Edits to a minibinder against a bacterial DUF4440 domain-containing protein

Target sequence: MTYRSRFSALLLPFALLASTPHVEQPLEVVMSPAEQELRSLLATYETSLNAGDAARIEQLYAEDGVFMPAGFPTASGRSAVRGAYDAVFANIRIAIHFTVDELTVKGDVAYARTHSAGTATVVATGASGPEANRELFIFSRGANGWKIARYMFNKES

Starting binder sequence: MKRELTKEQKELRKEFFKEAAEIAKKKGIPFSQLGFLGAKLNKAIDNYPIEEAKKIGKEIIEELENR

Backbone model:
């Protein structure tokens, strides 16, 4: 115990006093500004989808954004994306909730893996059926913030 | 500006969606996919006489059954 008997006793009490500040935030959730914005974007997408608001959804896509609905033609670019959502909402009312399973930010690119559940209703007949999918969103950050660059969904099985 | 659908066009849409919904329930196809099929039918209604639109509607239903 040669090092302690030199100066360790004096430094140890002082160092112990200095080295044990109270930690005031033991269970905090820390979310980057990018992650906060992307979760808000996904929430806005859900709200807009359930409102049948194709114009609002169009604004969430990048100018060169791409929508890839399962089993139907790819819509490439904001104009085609808007047209695809207009066409769906003319015939179907959707009421679903998205759960974020993964959200990863890599500089100016991000991706989210989600799954969704709820109902869809045929406007012409009022018939309702269950709606469930898994989804992949790719986001890009530009001058106007984060936007959907690529979006696809399919059935789990 | 949307044009009014004729009675025959409205009936074609109703019969199409009734049949498509039954197939989708049977096959476990999400109802949101019927929105895209309805858009194909609407395009046919807009561009063809009613008998041709009915034929196109039947072709869409046949495609759905083969999924």
């Amino acid at each position: 115990m040669t090092y302690r008997s030199r100066f360790s006793a004096l430094l140890l009490p002082f160092a112990l006093l200095a080295s044990t500040p109270h930690v005031e935030q033991p269970l905090e959730v820390v979310m980057s500004p990018a992650e906060q914005e992307l979760r808000s974007l996904l929430a806005t997408y859900e709200t807009s989808l359930n409102a049948g608001d194709a114009a609002r959804i169009e604004q969430l896509y990048a100018e060169d954004g791409v929508f890839m609905p399962a089993g139907f033609p790819t819509a490439s670019g904001r104009s085609a994306v808007r047209g695809a959502y207009d066409a769906v909402f003319a015939n179907i009312r959707i009421a679903i909730h998205f759960t974020v399973d993964e959200l990863t930010v890599k500089g100016d690119v991000a991706y989210a893996r989600t799954h969704s559940a709820g109902t869809a209703t045929v406007v012409a007949t009022g018939a309702s059926g269950p709606e469930a999918n898994r989804e992949l969103f790719i986001f890009s950050r530009g001058a106007n913030g984060w936007k959907i660059a690529r979006y696809m969904f399919n059935k789990e099985s | 500006m949307k044009r009014e659908l004729t009675k025959e066009q409205k009936e074609l849409r109703k019969e199409f969606f009734k049949e498509a919904a039954e197939i989708a329930k049977k096959k476990g196809i999400p109802f949101s996919q019927l929105g895209f099929l309805g858009a194909k039918l609407n395009k046919a209604i807009d561009n063809y006489p009613i008998e041709e639109a009915k034929k196109i509607g039947k072709e869409i239903i046949e495609e759905l059954e083969n999924r």

All structures and outcomes described here are computed predictions rather than measurements.

1. Lysine 25, in the binder's first helix, grazes target Ser128 and is changed to leucine. This mutant is predicted to bind about as well as the starting design, which remains the incumbent. Leu25 only brushes target Gly129 and Pro130, suggesting a position too peripheral for hydrophobicity to pay.

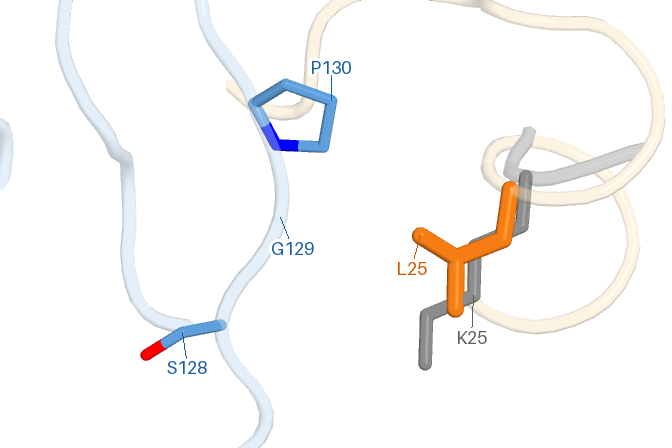
Lysine 25 to leucine near target Ser128, Gly129 and Pro130, with the old side chain gray, the new one orange and target residues blue. These views use one predicted model apiece and draw its polar contacts as dashes; a bond that most other predictions lack is treated as absent in the text.

2. Arginine 67, the binder's last residue, lightly touches target Phe72 and becomes leucine. The predicted effect on binding is neutral, and the edit is not kept. Leu67 finds no lasting contact, but there was apparently little to lose.

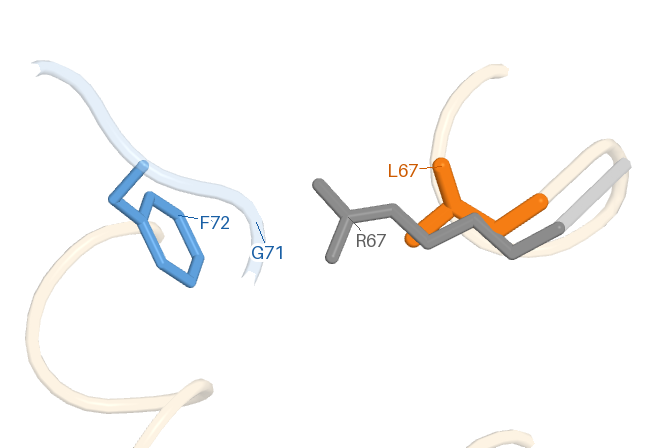
Arginine 67 to leucine near target Gly71 and Phe72.

3. The edits are phenylalanine 17 to glutamate in the first helix, and serine 32 to aspartate, leucine 34 to valine and alanine 39 to leucine in the second. Phe17 packs against target Asn91 and Val122, Ser32 hydrogen-bonds to target Glu131, Leu34 skims target Ile92 and Val122, and Ala39 rests on target Ala87. Binding is expected to fall sharply relative to the incumbent, and no reliable pose emerges. Repulsion between Asp32 and target Glu131 is one plausible cause, though no edit is isolated.

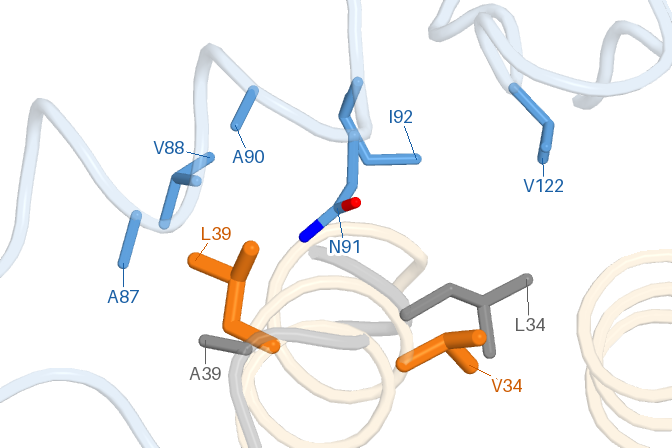
Alanine 39 to leucine and leucine 34 to valine, overlaid on the incumbent's pose, near target Ala87, Ile92 and Val122.

4. This mutant changes arginine 13 to alanine, lysine 14 to glutamate, phenylalanine 31 to tyrosine and arginine 67 to glycine. In the first helix, Arg13 hydrogen-bonds to target Asn91 and Lys14 grazes target Ala124 and Thr125. Phe31, in the second, covers target Ala120, Val122 and Ala127 to Gly129, while Arg67 brushes target Phe72. The mutant is predicted to bind about equally well and is set aside. Ala13 and Gly67 lose contact, while Tyr31 keeps most of the ring's packing and adds a backbone hydrogen bond to target Glu131. Gains and losses may cancel.

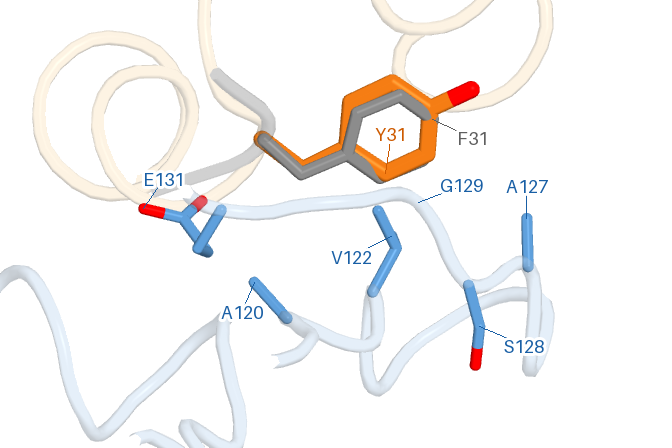
Phenylalanine 31 to tyrosine near target Val122, Ser128, Gly129 and Glu131.

5. In the second helix, glutamine 33 goes to tyrosine and leucine 34 to alanine. Gln33 lies against target Phe72, and Leu34 skims target Ile92 and Val122. The predicted effect is strongly unfavorable, with no dependable placement of the binder. Either added bulk at 33 or lost bulk at 34 could be responsible.

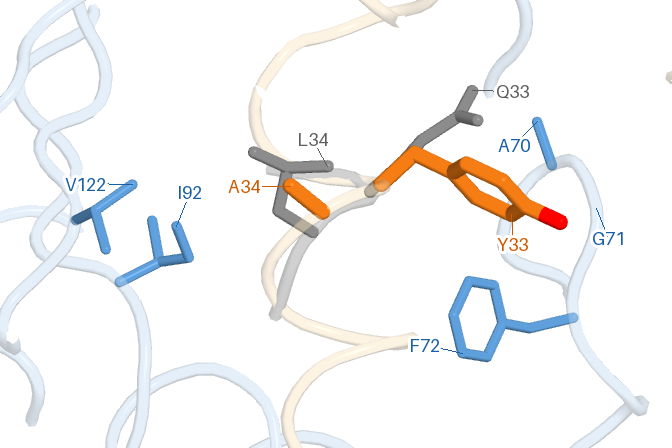
Glutamine 33 to tyrosine and leucine 34 to alanine near target Phe72, Ile92 and Val122.

6. Phenylalanine 17, which packs from the first helix against target Asn91 and Val122, becomes alanine. Binding is expected to decrease, so the incumbent stands. Ala17 only grazes target Val122, Ala124 and Thr125, and binder Arg13 loses its hydrogen bond to target Asn91. The ring probably both fills this space and steadies the neighboring polar contact.

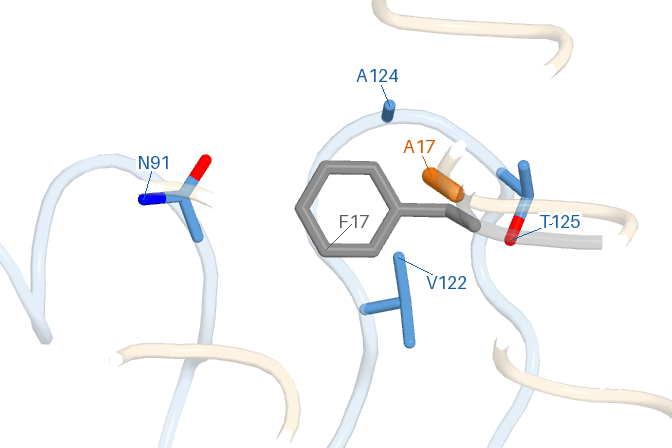
Phenylalanine 17 to alanine near target Asn91, Val122 and Ala124.

7. Glycine 35, whose backbone in the second helix hydrogen-bonds to target Asn91, becomes tyrosine. The mutant is predicted to bind much worse, and its pose is uncertain. Glycine lets a helix approach very closely, and there is likely no room here for a ring.

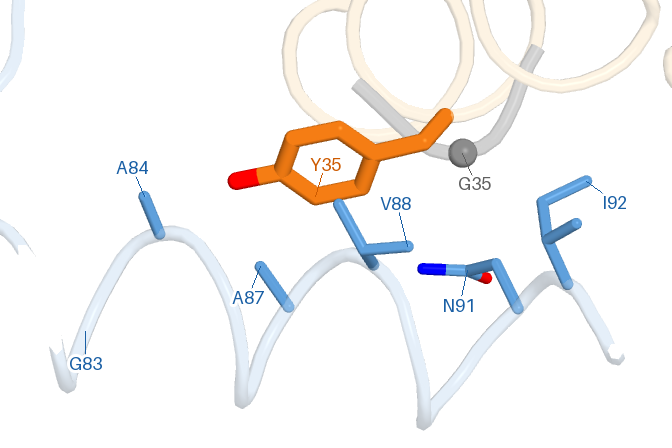
Glycine 35 to tyrosine near target Ala87, Val88, Asn91 and Ile92.

8. Leucine 34, in light contact with target Ile92 and Val122, goes to alanine alone. The predicted effect is strongly unfavorable, again without a reliable pose. So little contact does not explain the loss; leucine may hold the binder's helices in their binding arrangement. This edit could by itself account for mutant 5.

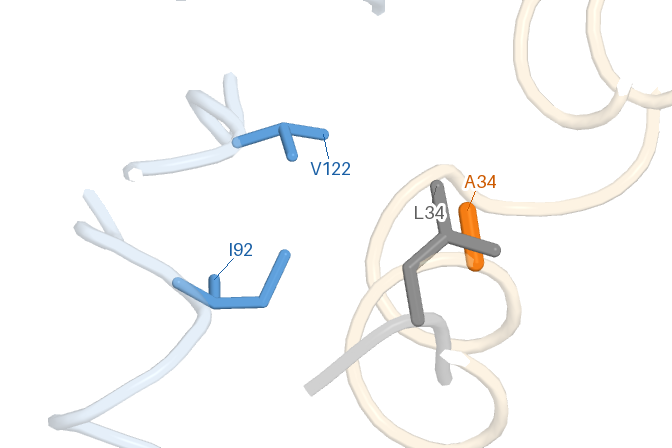
Leucine 34 to alanine near target Ile92 and Val122.

9. The edits are proline 30 to asparagine, in the loop before the second helix, and phenylalanine 31 to tyrosine. Pro30 rests on target Lys155, and Phe31 covers target Ala120, Val122 and Ala127 to Gly129. Binding is expected to increase, and this mutant becomes the incumbent. Asn30 hydrogen-bonds to target Asn133 and the backbone of Ala132, the Tyr31 backbone bonds to target Glu131, and binder Gln33 reaches the backbone of target Ala70. An amide, unlike proline, can pair with polar groups along the target strand, although neither edit is tested alone.

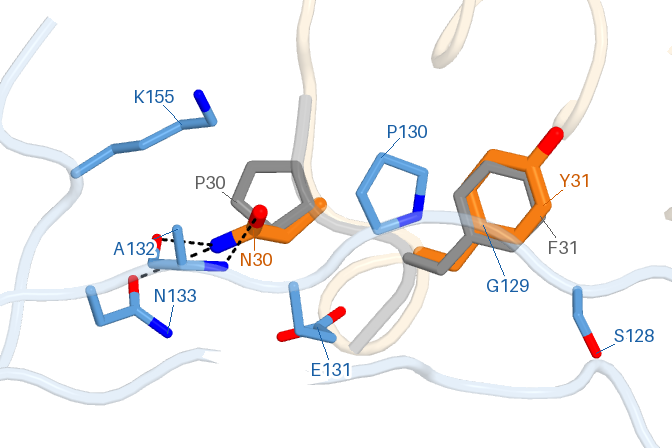
Proline 30 to asparagine and phenylalanine 31 to tyrosine near target Glu131, Ala132, Asn133 and Lys155.

10. Asparagine 42, in the second helix, hydrogen-bonds to target Asn91 and becomes aspartate. The mutant is predicted to bind better and is the new incumbent. Asp42 keeps that bond, while binder Gly35 loses its own to the same residue. A carboxylate may be a stronger acceptor for the target's amide, but the contacts alone do not explain the gain.

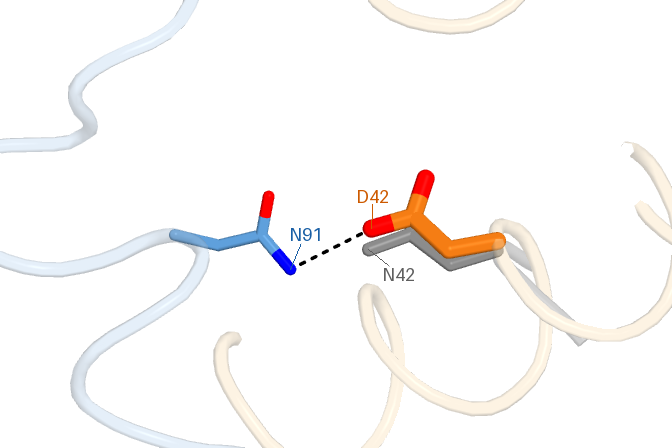
Asparagine 42 to aspartate beside target Asn91.

11. At the start of the second helix, tyrosine 31 goes to leucine and serine 32 to tyrosine. Tyr31 covers target Ala127 to Gly129, while Ser32 touches target Ile94 and bonds to Glu131 through both backbone and hydroxyl. The predicted effect is unfavorable, and the edits are dropped. Leu31 packs only against target Ser128, and Tyr32 reaches target Phe153 but forfeits the side-chain bond. The new bulk apparently cannot replace the flat ring and short hydroxyl.

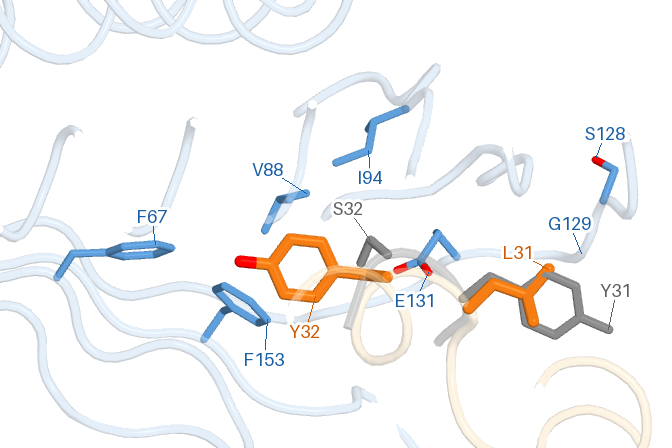
Tyrosine 31 to leucine and serine 32 to tyrosine near target Ser128, Glu131 and Phe153.

12. The same pair, with the same starting contacts, is edited as tyrosine 31 to asparagine and serine 32 to isoleucine. Binding is expected to fall steeply relative to the incumbent. Asn31 bonds to target Pro130 and Glu131, and Ile32 packs against target Val88, Ile94 and Phe153. Yet the ring's packing and both serine bonds are gone, and, as in mutant 11, binder Asn30 releases target Ala132. The original fit along this strand seems to matter more than added contacts.

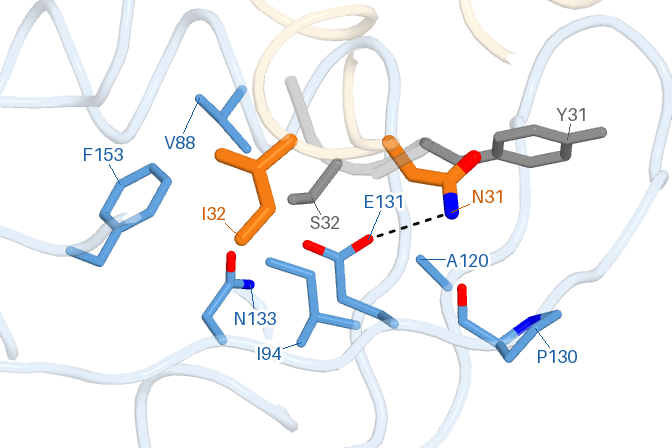
Tyrosine 31 to asparagine and serine 32 to isoleucine near target Ile94, Pro130, Glu131 and Phe153.

13. Glutamine 33, which lies against target Phe72 and bonds to the backbone of target Ala70, becomes isoleucine. The mutant is predicted to bind far worse and is discarded. Ile33 keeps only the packing, while binder Tyr31 loses its bond to target Glu131 and Ser32 leaves target Ile94. Branching so near the backbone may displace the start of the helix.

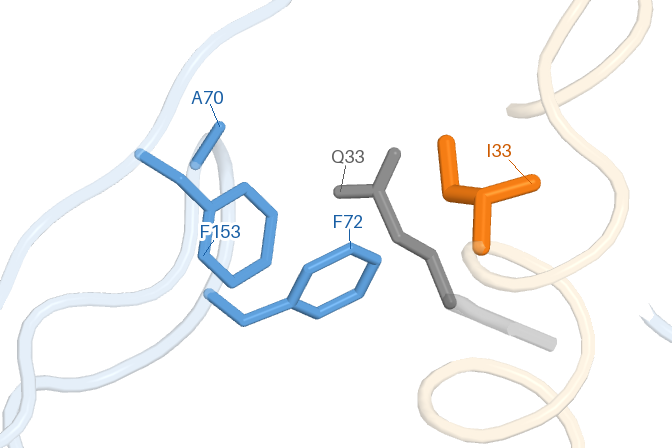
Glutamine 33 to isoleucine near target Ala70 and Phe72.

14. The edits are phenylalanine 17 to leucine, asparagine 30 to glycine, glycine 35 to alanine and lysine 43 to aspartate. Phe17 packs against target Asn91, Val122 and Ala124, and Asn30 bonds to target Ala132 and Asn133. Gly35 skirts the target helix around Val88, while Lys43, later in the second helix, has no persistent contact. The predicted effect is strongly unfavorable, and no trustworthy pose results. A lost ring, a lost amide or crowding at 35 could each contribute.

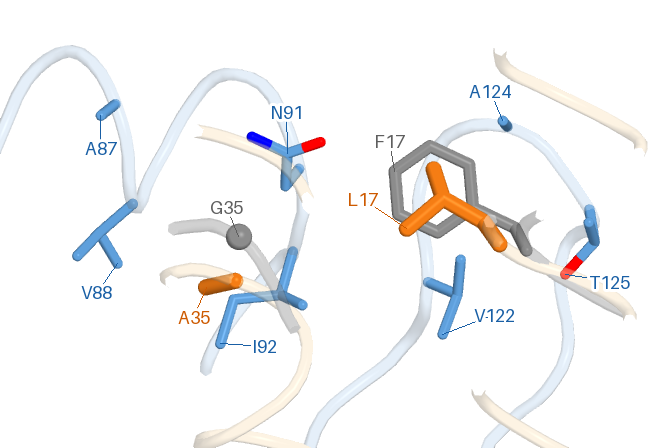
Phenylalanine 17 to leucine and glycine 35 to alanine near target Val88, Asn91 and Val122.

15. In the second helix, glutamine 33 goes to alanine and aspartate 46 to glutamate. Gln33 contacts target Ala70 and Phe72, whereas Asp46 has no stable target partner. Binding is expected to stay level, and the incumbent is retained. Ala33 still meets target Phe72, and Glu46 stays clear. The bond to target Ala70 thus appears dispensable, pointing to shape as the problem with isoleucine.

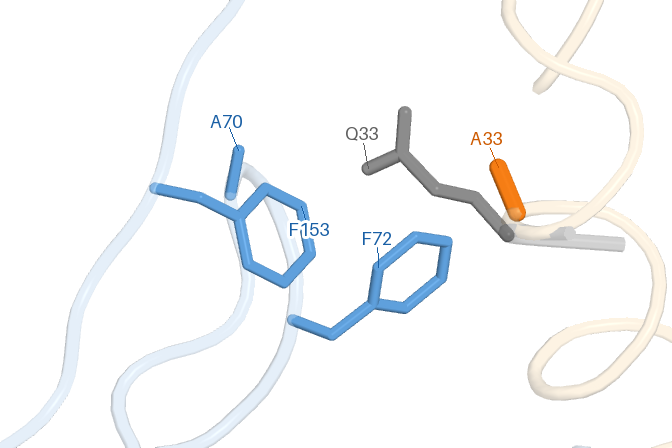
Glutamine 33 to alanine near target Ala70 and Phe72.

16. This mutant changes lysine 14 to isoleucine and alanine 21 to threonine in the first helix, and glutamine 33 to alanine and alanine 39 to glycine in the second. Lys14 grazes target Ala124 and Thr125, Ala21 makes no steady contact, Gln33 meets target Ala70 and Phe72, and Ala39 rests on target Ala87. The mutant is predicted to bind better and becomes the incumbent. Ile14 grazes the same residues, Thr21 brushes target Val122 and Ala127, Ala33 keeps target Phe72, and Gly39 skims target Ala87 and Asn91. Binder Phe36 gains packing against target Phe67. Smaller side chains may let the second helix settle closer, but no single edit can be credited.

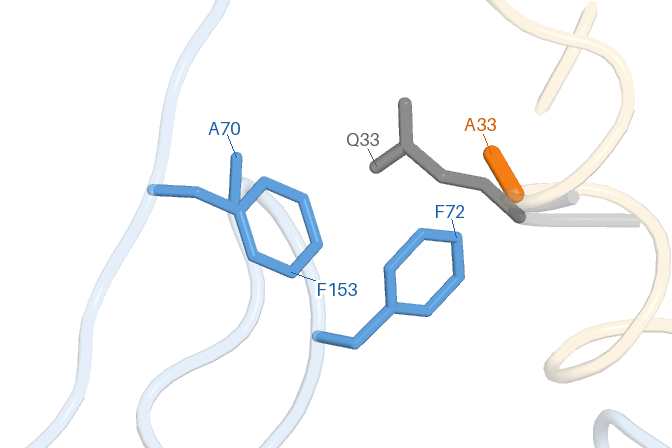
Glutamine 33 to alanine near target Ala70, Phe72 and Phe153.

17. The edits are arginine 13 to isoleucine, isoleucine 14 to lysine, leucine 34 to methionine and phenylalanine 36 to valine. Arg13 bonds to target Asn91, while Ile14 grazes target Ala124 and Thr125, and Leu34 target Ile92 and Val122. Phe36, in the second helix, nestles among target Phe67, Pro69, Phe72 and Val88. The predicted effect is strongly unfavorable, so the incumbent stays. Ile13 loses the bond, Met34 only brushes target Val122, and Val36 reaches only target Phe72. Underfilling that hydrophobic pocket is a likely contributor, though not an isolated one.

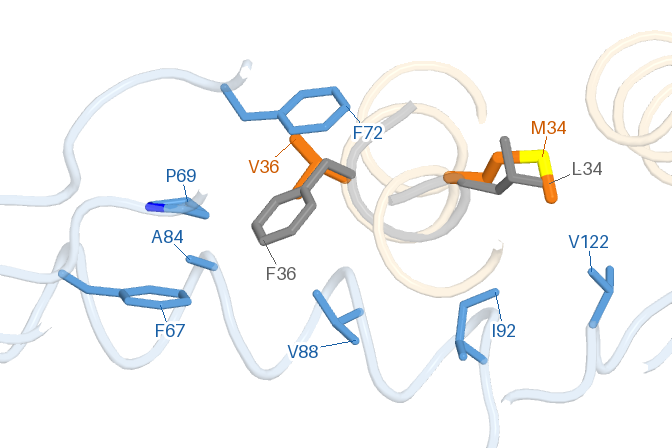
Phenylalanine 36 to valine and leucine 34 to methionine near target Phe67, Pro69, Phe72 and Val122.

18. Arginine 13, bonded to target Asn91, goes to glutamine, and leucine 34, beside target Ile92 and Val122, goes to tyrosine. Binding is expected to drop greatly, and neither edit is kept. Gln13 packs against target Ala124 without the bond, and Tyr34 grazes target Phe72 instead of leucine's partners. Since mutant 4 tolerates losing Arg13, a poor fit at 34 is the likelier cause.

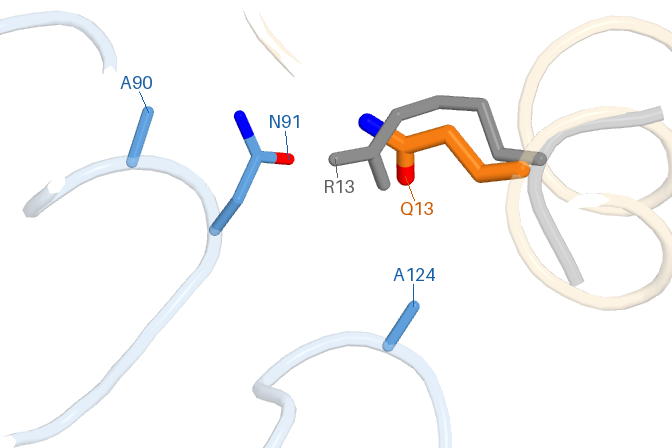
Arginine 13 to glutamine near target Asn91 and Ala124.

19. The edits are phenylalanine 17 to tyrosine, asparagine 30 to aspartate, serine 32 to aspartate and arginine 67 to methionine. Phe17 packs against target Asn91, Val122 and Ala124, Asn30 and Ser32 both contact target Glu131, and Arg67 now bonds to the backbone of target Gly71 and lies against Phe72. The mutant is predicted to bind much worse, has no reliable pose and is dropped. Placing two carboxylates beside target Glu131 plausibly causes repulsion, although the other edits may contribute.

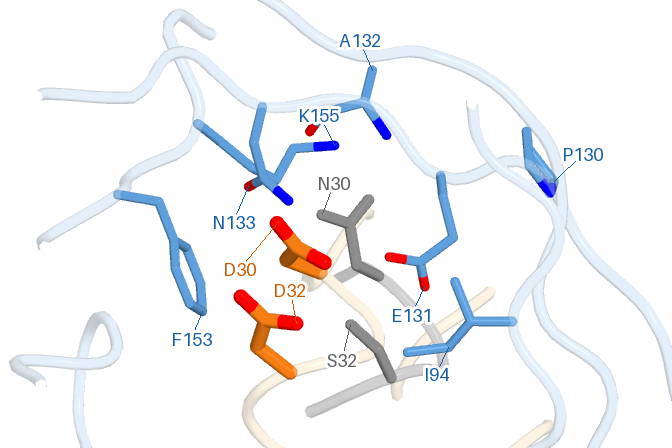
Serine 32 and asparagine 30, each to aspartate, overlaid on the incumbent's pose near target Glu131, Asn133 and Lys155.

The best design is mutant 16, which also carries the edits of mutants 9 and 10. It is predicted, with a confident interface, to bind far better than the starting design.

Final binder sequence: MKRELTKEQKELRIEFFKEATEIAKKKGINYSALGFLGGKLDKAIDNYPIEEAKKIGKEIIEELENR

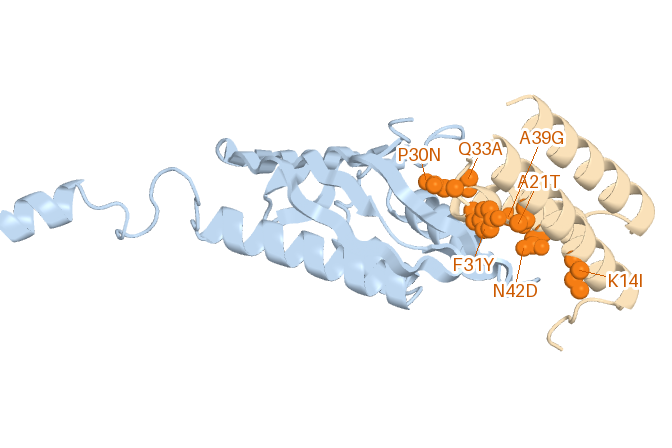
The whole final complex, with the target pale blue, the binder pale orange and side chains that differ from the start as orange spheres.

The predictions favor aromatic rings at three binder positions: Phe17 against target Asn91 and Val122, Tyr31 along target Ala127 to Gly129, and Phe36 in the pocket of target Phe67, Pro69, Phe72 and Val88. Of these, only Phe17 is tested by a lone edit. They also favor compact, neutral hydrogen-bonding residues, Asn30 and Ser32, against target Glu131 to Asn133, and Asp42 facing target Asn91, which binder Arg13 and Gly35 also engage.

Along the second helix, the modelled preference is for alanine or glutamine at 33, leucine at 34 despite its light contact, and glycine at 35, with little bulk at 39. The changes to avoid, on these predictions, are shrinking the rings, replacing Leu34, enlarging Gly35, branching at 33, and putting bulk at 32 or acids near target Glu131, although several of these occur only alongside other edits.